# Editing a minibinder against a DUF2291 domain-containing protein

The target is a DUF2291 domain-containing protein from Neisseriaceae.

Target sequence: MRKLLCGVLIALGLAACGKQEQQAPAVSEPASEAQVQSSYCPPPLGMTAETLLENIDAGLKSTGASARVINKEIVQNECGHDVMMVTDFGGVIIKIDDNQNVLSLAAGYEMTGNTVKDVAHALPAIQVMTSPYGRAKLGELAIGQDLLKALPEVLNAAARQQGEATQDIIRDGYKYSITVENRNVAFVVRKAE

Starting binder: MKEEKKELARKAAREFKGAIKDPEMERIIIGLLSALASYNGQITYEEYKEYLEEAIEEVKKED

In silico complex, binder last:
């Protein structure tokens, strides 16, 4: 099903789960514009979709992680299109503009309550999130270590805040957001400012 | 009980033994396992961390 992707979509500011779309607007397709929203389209990250996907694949293979794509959908929108993948560990969403530039990358999963399994899902999700840096294993990258250190902090904060917390990390011109919402963990990277 | 929690920590230590060769990564993985065990509602962060550190030392001696 798509609940993991819904959690990731919410973190991206996408209202794909039905509840938040009911009012949006369908109202008047006529005019449309555009007025909406290049303001919600993230700026380019600085790489192409092809390069990012190659880095994701190589990174997961180099760690021995099994991240088999179970389903893939492409969704057109005002910014270009999103590639939405369901994998063995969870979901991956790549927002791509009309020139094949990556605008953002998200990965997420639902915690099962089995602690070993939940770590085993966090690792490939974080490995996906390091792909803007290339193909190195997440433990070899400062951002990978940053995300691994931040996730415990966000979990502890969420426990104190009735199941919700977010933490941001800015590094090398990227802004990474880590969100825990009840049982969902989501990572998003966009261009910093 | 206490012994069940220690055995869970031993199982976790064995599961991640091959992935942890760097002391900094070991510390990070200990923190993540402990935060998730606490979030899953059965043990405090500090108690599980203590059991996990003991379990990791046991697993290292099995080499």
């Amino acid at each position: 099903m798509r609940k993991l992707l819904c959690g990731v979509l919410i973190a991206l500011g996408l209202a794909a789960c039905g509840k938040q779309e009911q009012q949006a607007p369908a109202v008047s397709e006529p005019a449309s514009e555009a007025q909406v929203q290049s303001s919600y389209c993230p700026p380019p990250l600085g790489m192409t979709a092809e390069t990012l996907l190659e880095n994701i694949d190589a990174g997961l293979k180099s760690t021995g992680a099994s991240a088999r794509v179970i389903n893939k959908e492409i969704v057109q929108n005002e910014c270009g299109h999103d590639v939405m993948m369901v994998t063995d560990f969870g979901g991956v969403i790549i927002k791509i503009d009309d020139n094949q530039n990556v605008l953002s990358l998200a990965a997420g999963y639902e915690m099962t309550g089995n602690t070993v399994k939940d770590v085993a899902h966090a690792l490939p999700a974080i490995q996906v999130m390091t792909s803007p840096y290339g193909r190195a294993k997440l433990g070899e990258l400062a951002i990978g270590q940053d995300l691994l250190k931040a996730l415990p902090e966000v979990l502890n904060a969420a426990a104190r805040q009735q199941g919700e917390a977010t933490q941001d990390i800015i590094r090398d011109g990227y802004k990474y957001s880590i969100t825990v919402e009840n049982r969902n963990v989501a990572f998003v990277v966009r261009k910093a400012e | 009980m206490k012994e069940e929690k220690k055995e869970l920590a031993r199982k976790a230590a064995r599961e991640f033994k091959g992935a942890i060769k760097d002391p900094e990564m070991e510390r990070i993985i200990i923190g993540l396992l402990s935060a998730l065990a606490s979030y899953n509602g059965q043990i405090t962060y500090e108690e599980y961390k203590e059991y996990l550190e003991e379990a990791i030392e046991e697993v290292k001696k099995e080499d």

All structures and outcomes described here were computed, and none was measured at the bench.

## Round 1: Y45L

Tyr45, in the binder's third helix, had no steady contact with the target. Carrying Y45L, the binder was predicted to interact more weakly than the starting design, which remained the baseline. The variant could not be placed reliably on the target, and the original contacts did not explain why.

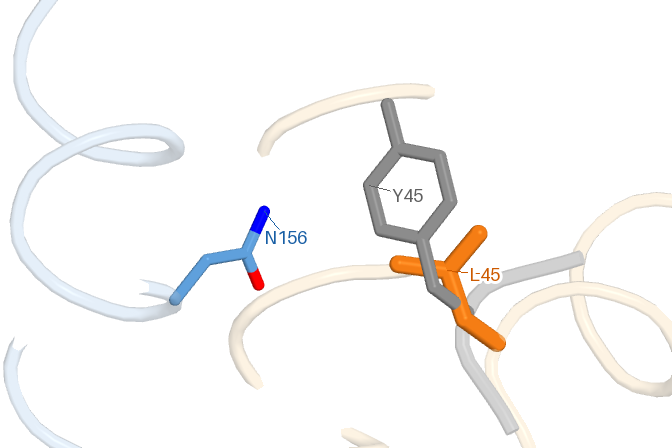
Y45L near target Asn156, with the old side chain in gray, the new one in orange and the target in blue. The close-ups each come from a single predicted structure, whose polar contacts are dashed; the text counts only contacts that most of the models share.

## Round 2: Y39S

Tyr39, in the binder's second helix, lay against target Met111, Leu155, Ala158 and Ala159 and hydrogen-bonded to the backbone of Asn182. When Y39S was introduced, predicted binding declined, and the edit was dropped. No dependable binding geometry emerged. Serine was probably too small to cover the hydrophobic patch under the ring.

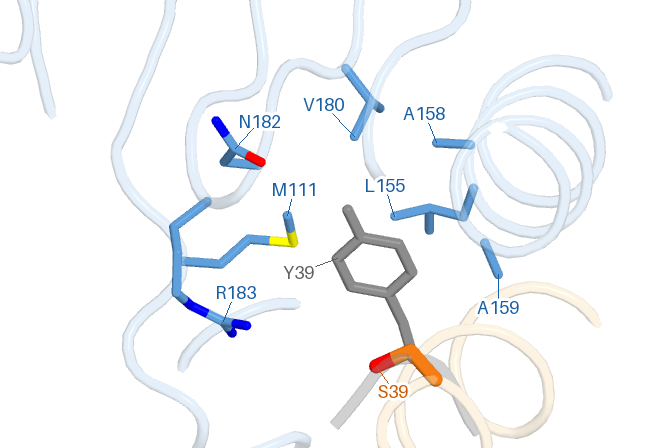
Y39S overlaid on the baseline pose, with target Met111, Leu155, Ala158, Ala159 and Asn182.

## Round 3: G31D

Gly31, in the binder's second helix, only grazed target Pro152. With G31D, predicted binding improved greatly, and the variant became the baseline. Asp31 rested against Pro152, while binder Tyr39 extended its contacts to target Val180 and Asn182. A short side chain may have filled the gap beside the proline, and replacing flexible glycine may also have steadied the helix.

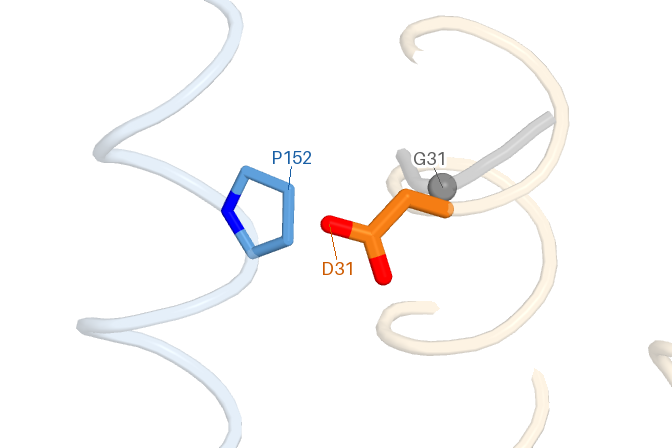
G31D beside target Pro152.

## Round 4: D31M

The next edit replaced binder Asp31, which leaned on target Pro152. In the D31M variant, modelled recognition was far poorer than in the baseline, so aspartate stayed. Met31 met target Lys149 instead of Pro152. Binder Ile28 lost Lys149, although Leu33 gained target Val116. The longer side chain apparently overshot the proline and disturbed neighboring packing.

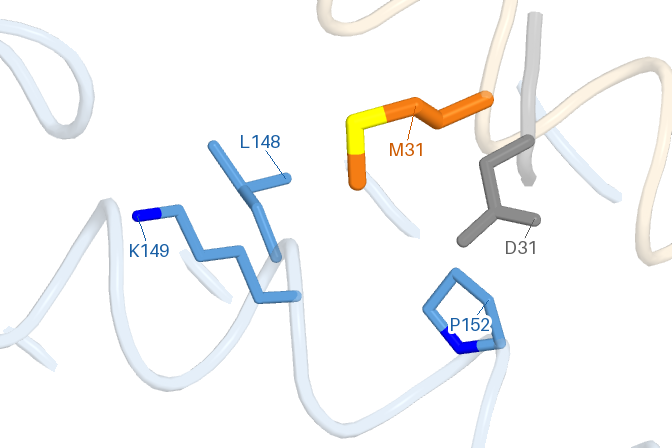
D31M with target Leu148, Lys149 and Pro152.

## Round 5: L32T and N40S

In the binder's second helix, Leu32 sat against target Val119, Leu151 and Pro152. Asn40 touched target Gly113 and hydrogen-bonded to its backbone and to Asp118. Carrying L32T and N40S, the binder formed a much weaker predicted interaction, and neither edit was kept. Its placement on the target was uncertain. Threonine may have underfilled a hydrophobic site, and serine may have fallen short of the polar partners, but the two effects could not be separated.

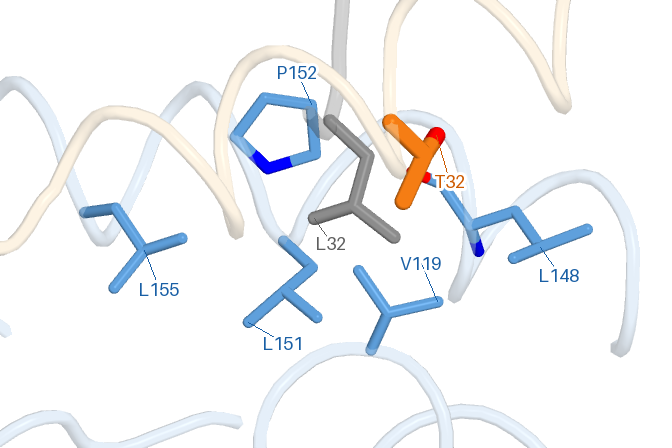
L32T with target Val119, Leu148, Leu151, Pro152 and Leu155.

## Round 6: L36Q

Leu36, in the binder's second helix, contacted target Met111, Asp118, Val119 and Leu155. When L36Q was introduced, computed binding rose sharply, giving a new baseline. Gln36 traded Met111 for Thr115 and kept the other partners. Binder Phe16 gained contact with target Ala120 and Leu123, and binder Ala37 with Thr115. Glutamine formed no steady hydrogen bond, so the gain may have come from a shape that let the helices settle better on this partly polar surface.

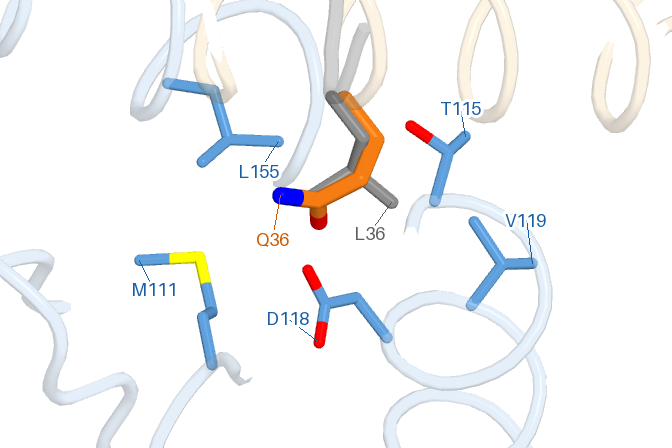
L36Q with target Met111, Thr115, Asp118, Val119 and Leu155.

## Round 7: A19L and Y48M

Ala19, in the binder's first helix, had no lasting target contact, and Tyr48, in the third, just brushed target Thr115. With A19L and Y48M together, predicted binding improved, and both edits entered the baseline. Leu19 reached target Leu123, Met48 had no steady partner, and binder Asn40 lost its hydrogen bond to the target's Gly113 backbone. Added hydrophobic packing was a plausible cause, though neither edit was tested alone.

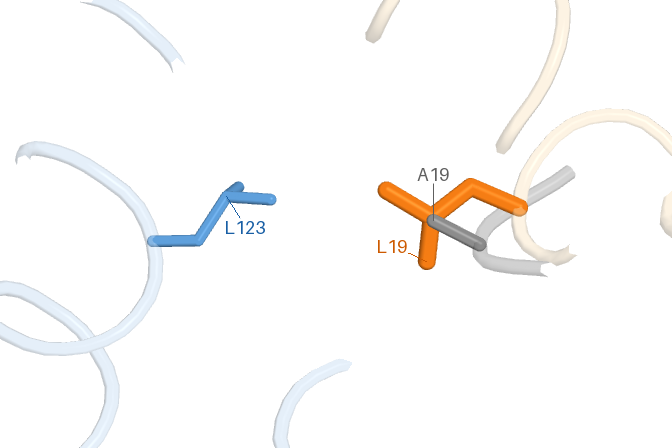
A19L beside target Leu123.

## Round 8: I28L and T44P

Ile28, in the binder's second helix, lay against target Gln145, Leu148 and Lys149, while Thr44, in a binder loop, had no steady partner. In the variant with I28L and T44P, predicted recognition was about equal to that of the baseline, which was retained. Leu28 kept the same partners, and Pro44 found none. Binder Asn40 regained its bond to target Gly113, while binder Glu24 lost its salt bridge to target Lys149. The similar size of leucine and isoleucine probably preserved the packing.

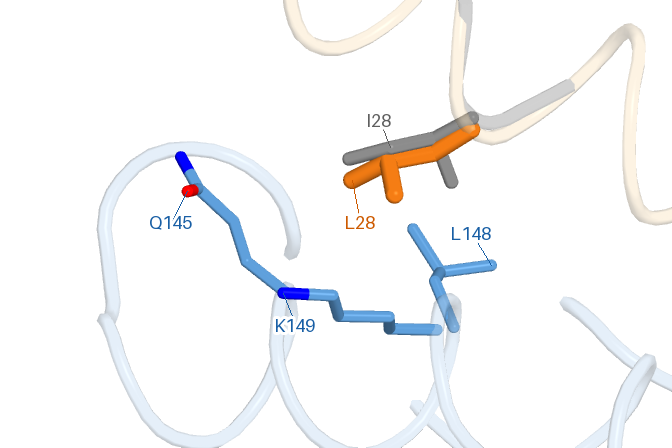
I28L with target Gln145, Leu148 and Lys149.

## Round 9: E24I

Glu24, in the binder's second helix, formed a salt bridge with target Lys149. Carrying E24I, the binder roughly matched the baseline in predicted strength, and the edit was not adopted. Ile24 only skimmed target Gln145. The salt bridge seemed to contribute little, as is common where water competes for the charges.

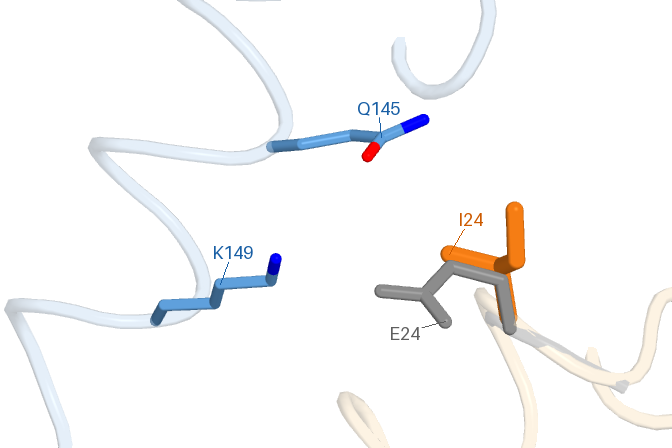
E24I with target Gln145 and Lys149.

## Round 10: Q36Y and Y39Q

Binder Gln36 touched target Thr115, Asp118, Val119 and Leu155. Binder Tyr39 covered target Met111, Leu155, Ala158, Ala159, Val180 and Asn182, bonding to the Asn182 backbone. When Q36Y and Y39Q were introduced, predicted binding fell steeply, and both were discarded.

Tyr36 hydrogen-bonded to target Tyr109 and traded Thr115 for Met111, but Gln39 retained only a slight touch on Leu155. Elsewhere, binder Leu19 lost target Leu123, and binder Arg27 approached the like charge of target Lys149. Uncovering the hydrophobic patch probably hurt, consistent with Y39S, although the bulk of Tyr36 may have contributed.

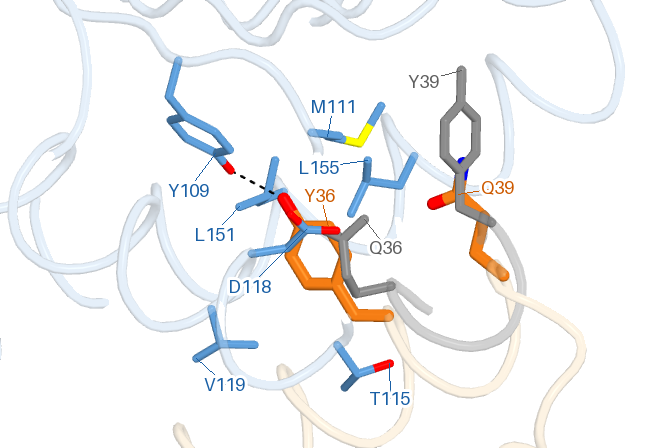
Q36Y and Y39Q with target Tyr109, Met111, Thr115, Asp118, Val119 and Leu155.

## Round 11: K11E

Lys11, in the binder's first helix, made glancing contact with target Val116. With K11E, predicted binding held steady, and the baseline stood. Glu11 settled against Val116. The tolerance of a charge reversal suggested that charge mattered little at this edge.

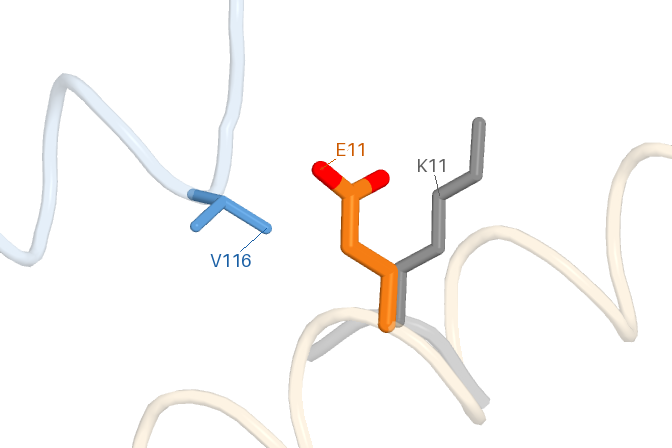
K11E beside target Val116.

## Round 12: A12I

Ala12, in the binder's first helix, lightly touched target Val116. In the A12I variant, computed recognition was poorer than in the baseline, so alanine stayed. Ile12 pressed against target Thr115 and Val116, and binder Asn40 recovered its bond to Gly113, but binder Phe16 lost target Ala120 and Leu123. The larger side chain may have propped the helix away from the target.

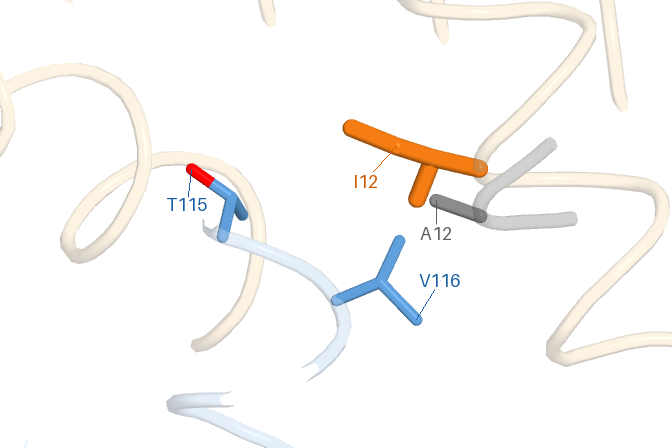
A12I with target Thr115 and Val116.

## Round 13: A12K and L19F

In the binder's first helix, Ala12 grazed target Val116 and Leu19 rested on target Leu123. Carrying A12K and L19F, the binder was predicted to interact far more weakly than the baseline, and the pair was dropped. Lys12 contacted Thr115 and Val116, while Phe19 stayed on Leu123. Binder Tyr39 lost its packing against target Asn182, and binder Arg27 neared the positive target Lys149. Crowding at position 12 would agree with A12I, but a cost from Phe19 could not be excluded.

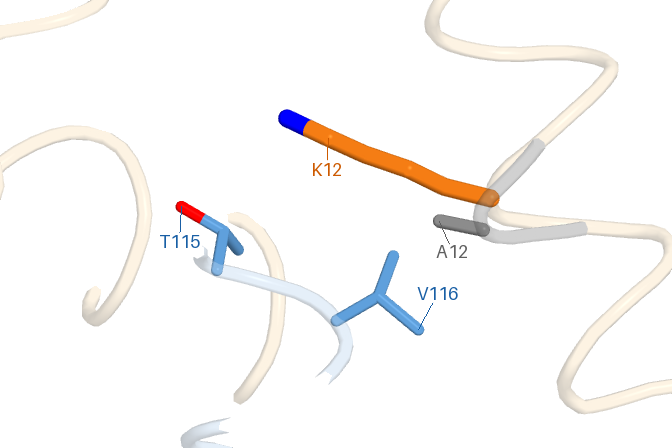
A12K with target Thr115 and Val116.

## Round 14: S34A

Ser34, in the binder's second helix, had no persistent target contact. When S34A was introduced, modelled binding stayed about level, and serine was retained. Ala34 also made no contact, and any benefit from alanine's preference for helices went unseen.

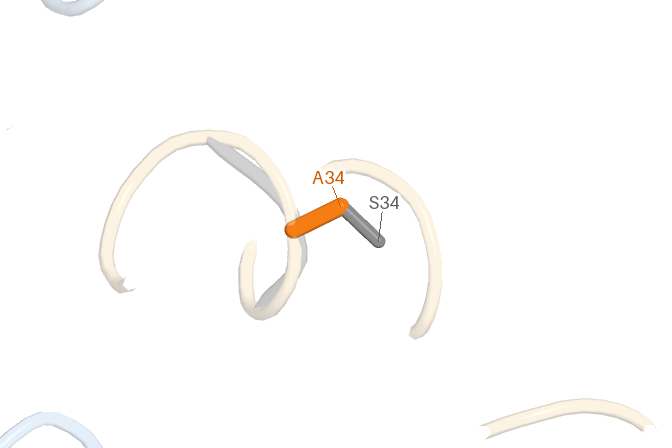
S34A, with no target residue close enough to draw.

## Round 15: I28L

Binder Ile28, lying against target Gln145, Leu148 and Lys149, was now edited alone. With I28L, predicted binding was essentially unchanged, and the baseline stood. Leu28 kept those partners. As in round 8, binder Asn40 regained its bond to target Gly113 and binder Glu24 lost its salt bridge, so these shifts did not require T44P. Either branched hydrophobic residue appeared to fit.

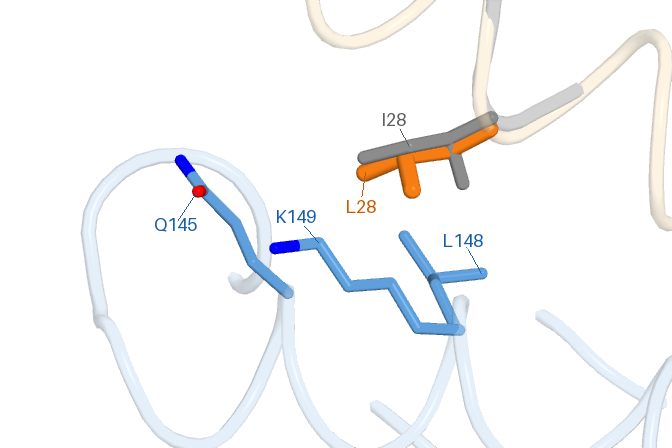
I28L with target Gln145, Leu148 and Lys149.

## Round 16: Y45S

In the current baseline, binder Tyr45 just brushed target Asn156. In the Y45S variant, predicted recognition was comparable, and tyrosine stayed. Ser45 brushed the same residue. Binder Asn40 regained its bond to target Gly113, while binder Asp31 lost its packing on target Pro152. The ring thus seemed dispensable here, leaving the cost of Y45L in the starting design unexplained.

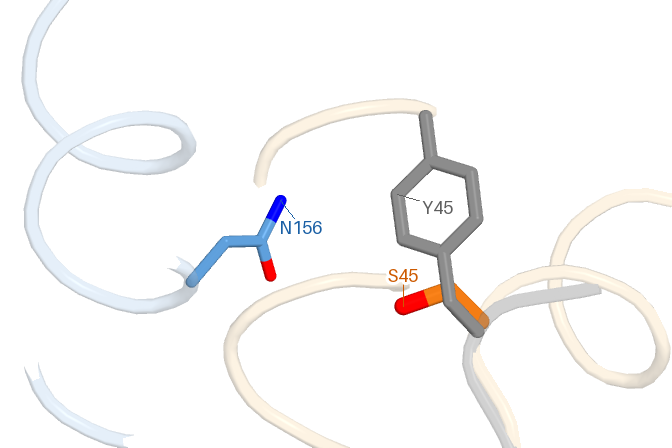
Y45S near target Asn156.

## Round 17: Q36V and Y39F

Binder Gln36 contacted target Thr115, Asp118, Val119 and Leu155, while binder Tyr39 covered the patch around target Met111 and Leu155 and bonded to the Asn182 backbone. Carrying Q36V and Y39F, the binder approximately matched the baseline's predicted interaction, and the pair was not adopted.

Val36 touched target Met111, Thr115 and Val119. Phe39 held Met111, Leu155 and Val180 without the hydrogen bond, and binder Leu19 lost target Leu123. In this combination at least, the ring at position 39 seemed to matter more than its hydroxyl, and position 36 did not need to be polar.

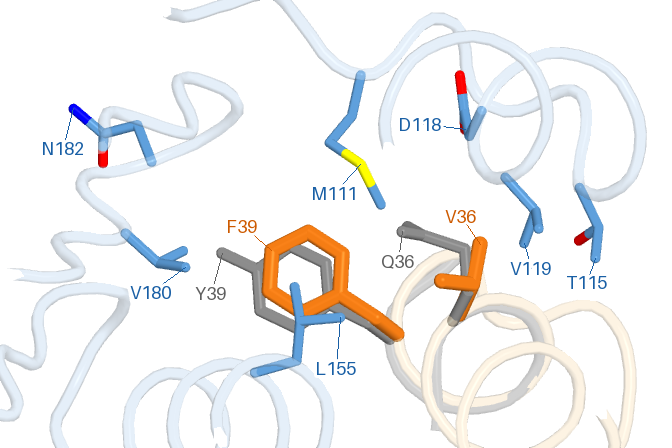
Q36V and Y39F with target Met111, Thr115, Asp118, Val119, Leu155, Val180 and Asn182.

## Round 18: M1S

Met1, at the binder's amino terminus, had no steady target partner. When M1S was introduced, predicted binding held steady, and the baseline was retained. Ser1 likewise made no contact, as expected for a position outside the interface.

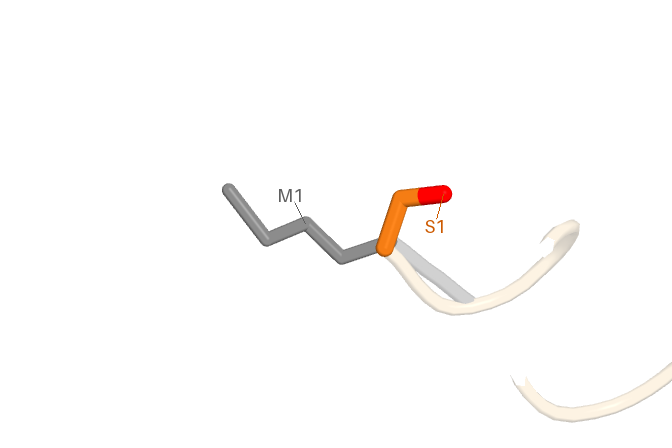
M1S, with no target residue within drawing range.

## The final design

The best design was the baseline from round 7, carrying A19L, G31D, L36Q and Y48M. It was predicted to bind far better than the starting design, with a confidently modelled interface.

Final binder: MKEEKKELARKAAREFKGLIKDPEMERIIIDLLSAQASYNGQITYEEMKEYLEEAIEEVKKED

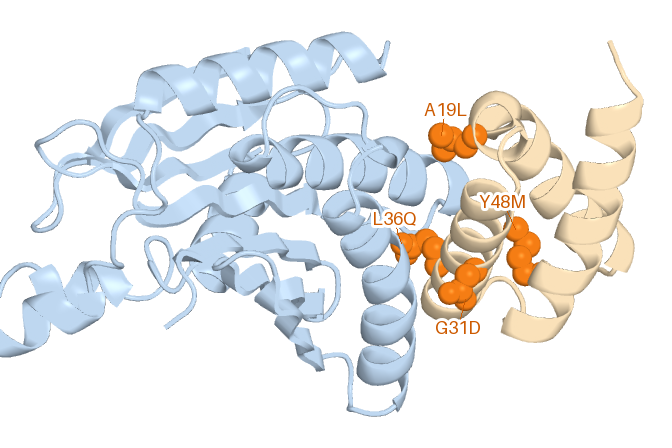
The final complex, with the target in pale blue, the binder in pale orange and the changed side chains as orange spheres.

## What the predictions favored

The binder's second helix carried most of the interface. The predictions favored an aromatic ring at position 39, over target Met111, Leu155 and Val180, and disfavored variants with serine or glutamine there. Position 36, facing target Thr115 and Val119, did much better with glutamine than leucine, while valine was tolerated alongside Phe39. At position 31, beside target Pro152, short aspartate far outperformed glycine and methionine. Position 28 accepted isoleucine or leucine against target Leu148. Hydrophobic Leu32 and hydrogen-bonding Asn40 appeared worth preserving, although they were only edited together.

On the first helix, the preferred arrangement placed Phe16 against target Val116, Val119, Ala120 and Leu123, with Leu19 also on Leu123, though Leu19's benefit was never separated from that of Met48. Position 12 did best as small alanine. The salt bridge at 24, the charge at 11 and the edits at 1 and 34 made little predicted difference.

Overall, the predictions favored covering the target's hydrophobic patches with side chains of fitting size, while avoiding extra bulk at 12, a long hydrophobic side chain at 31 and loss of the ring at 39.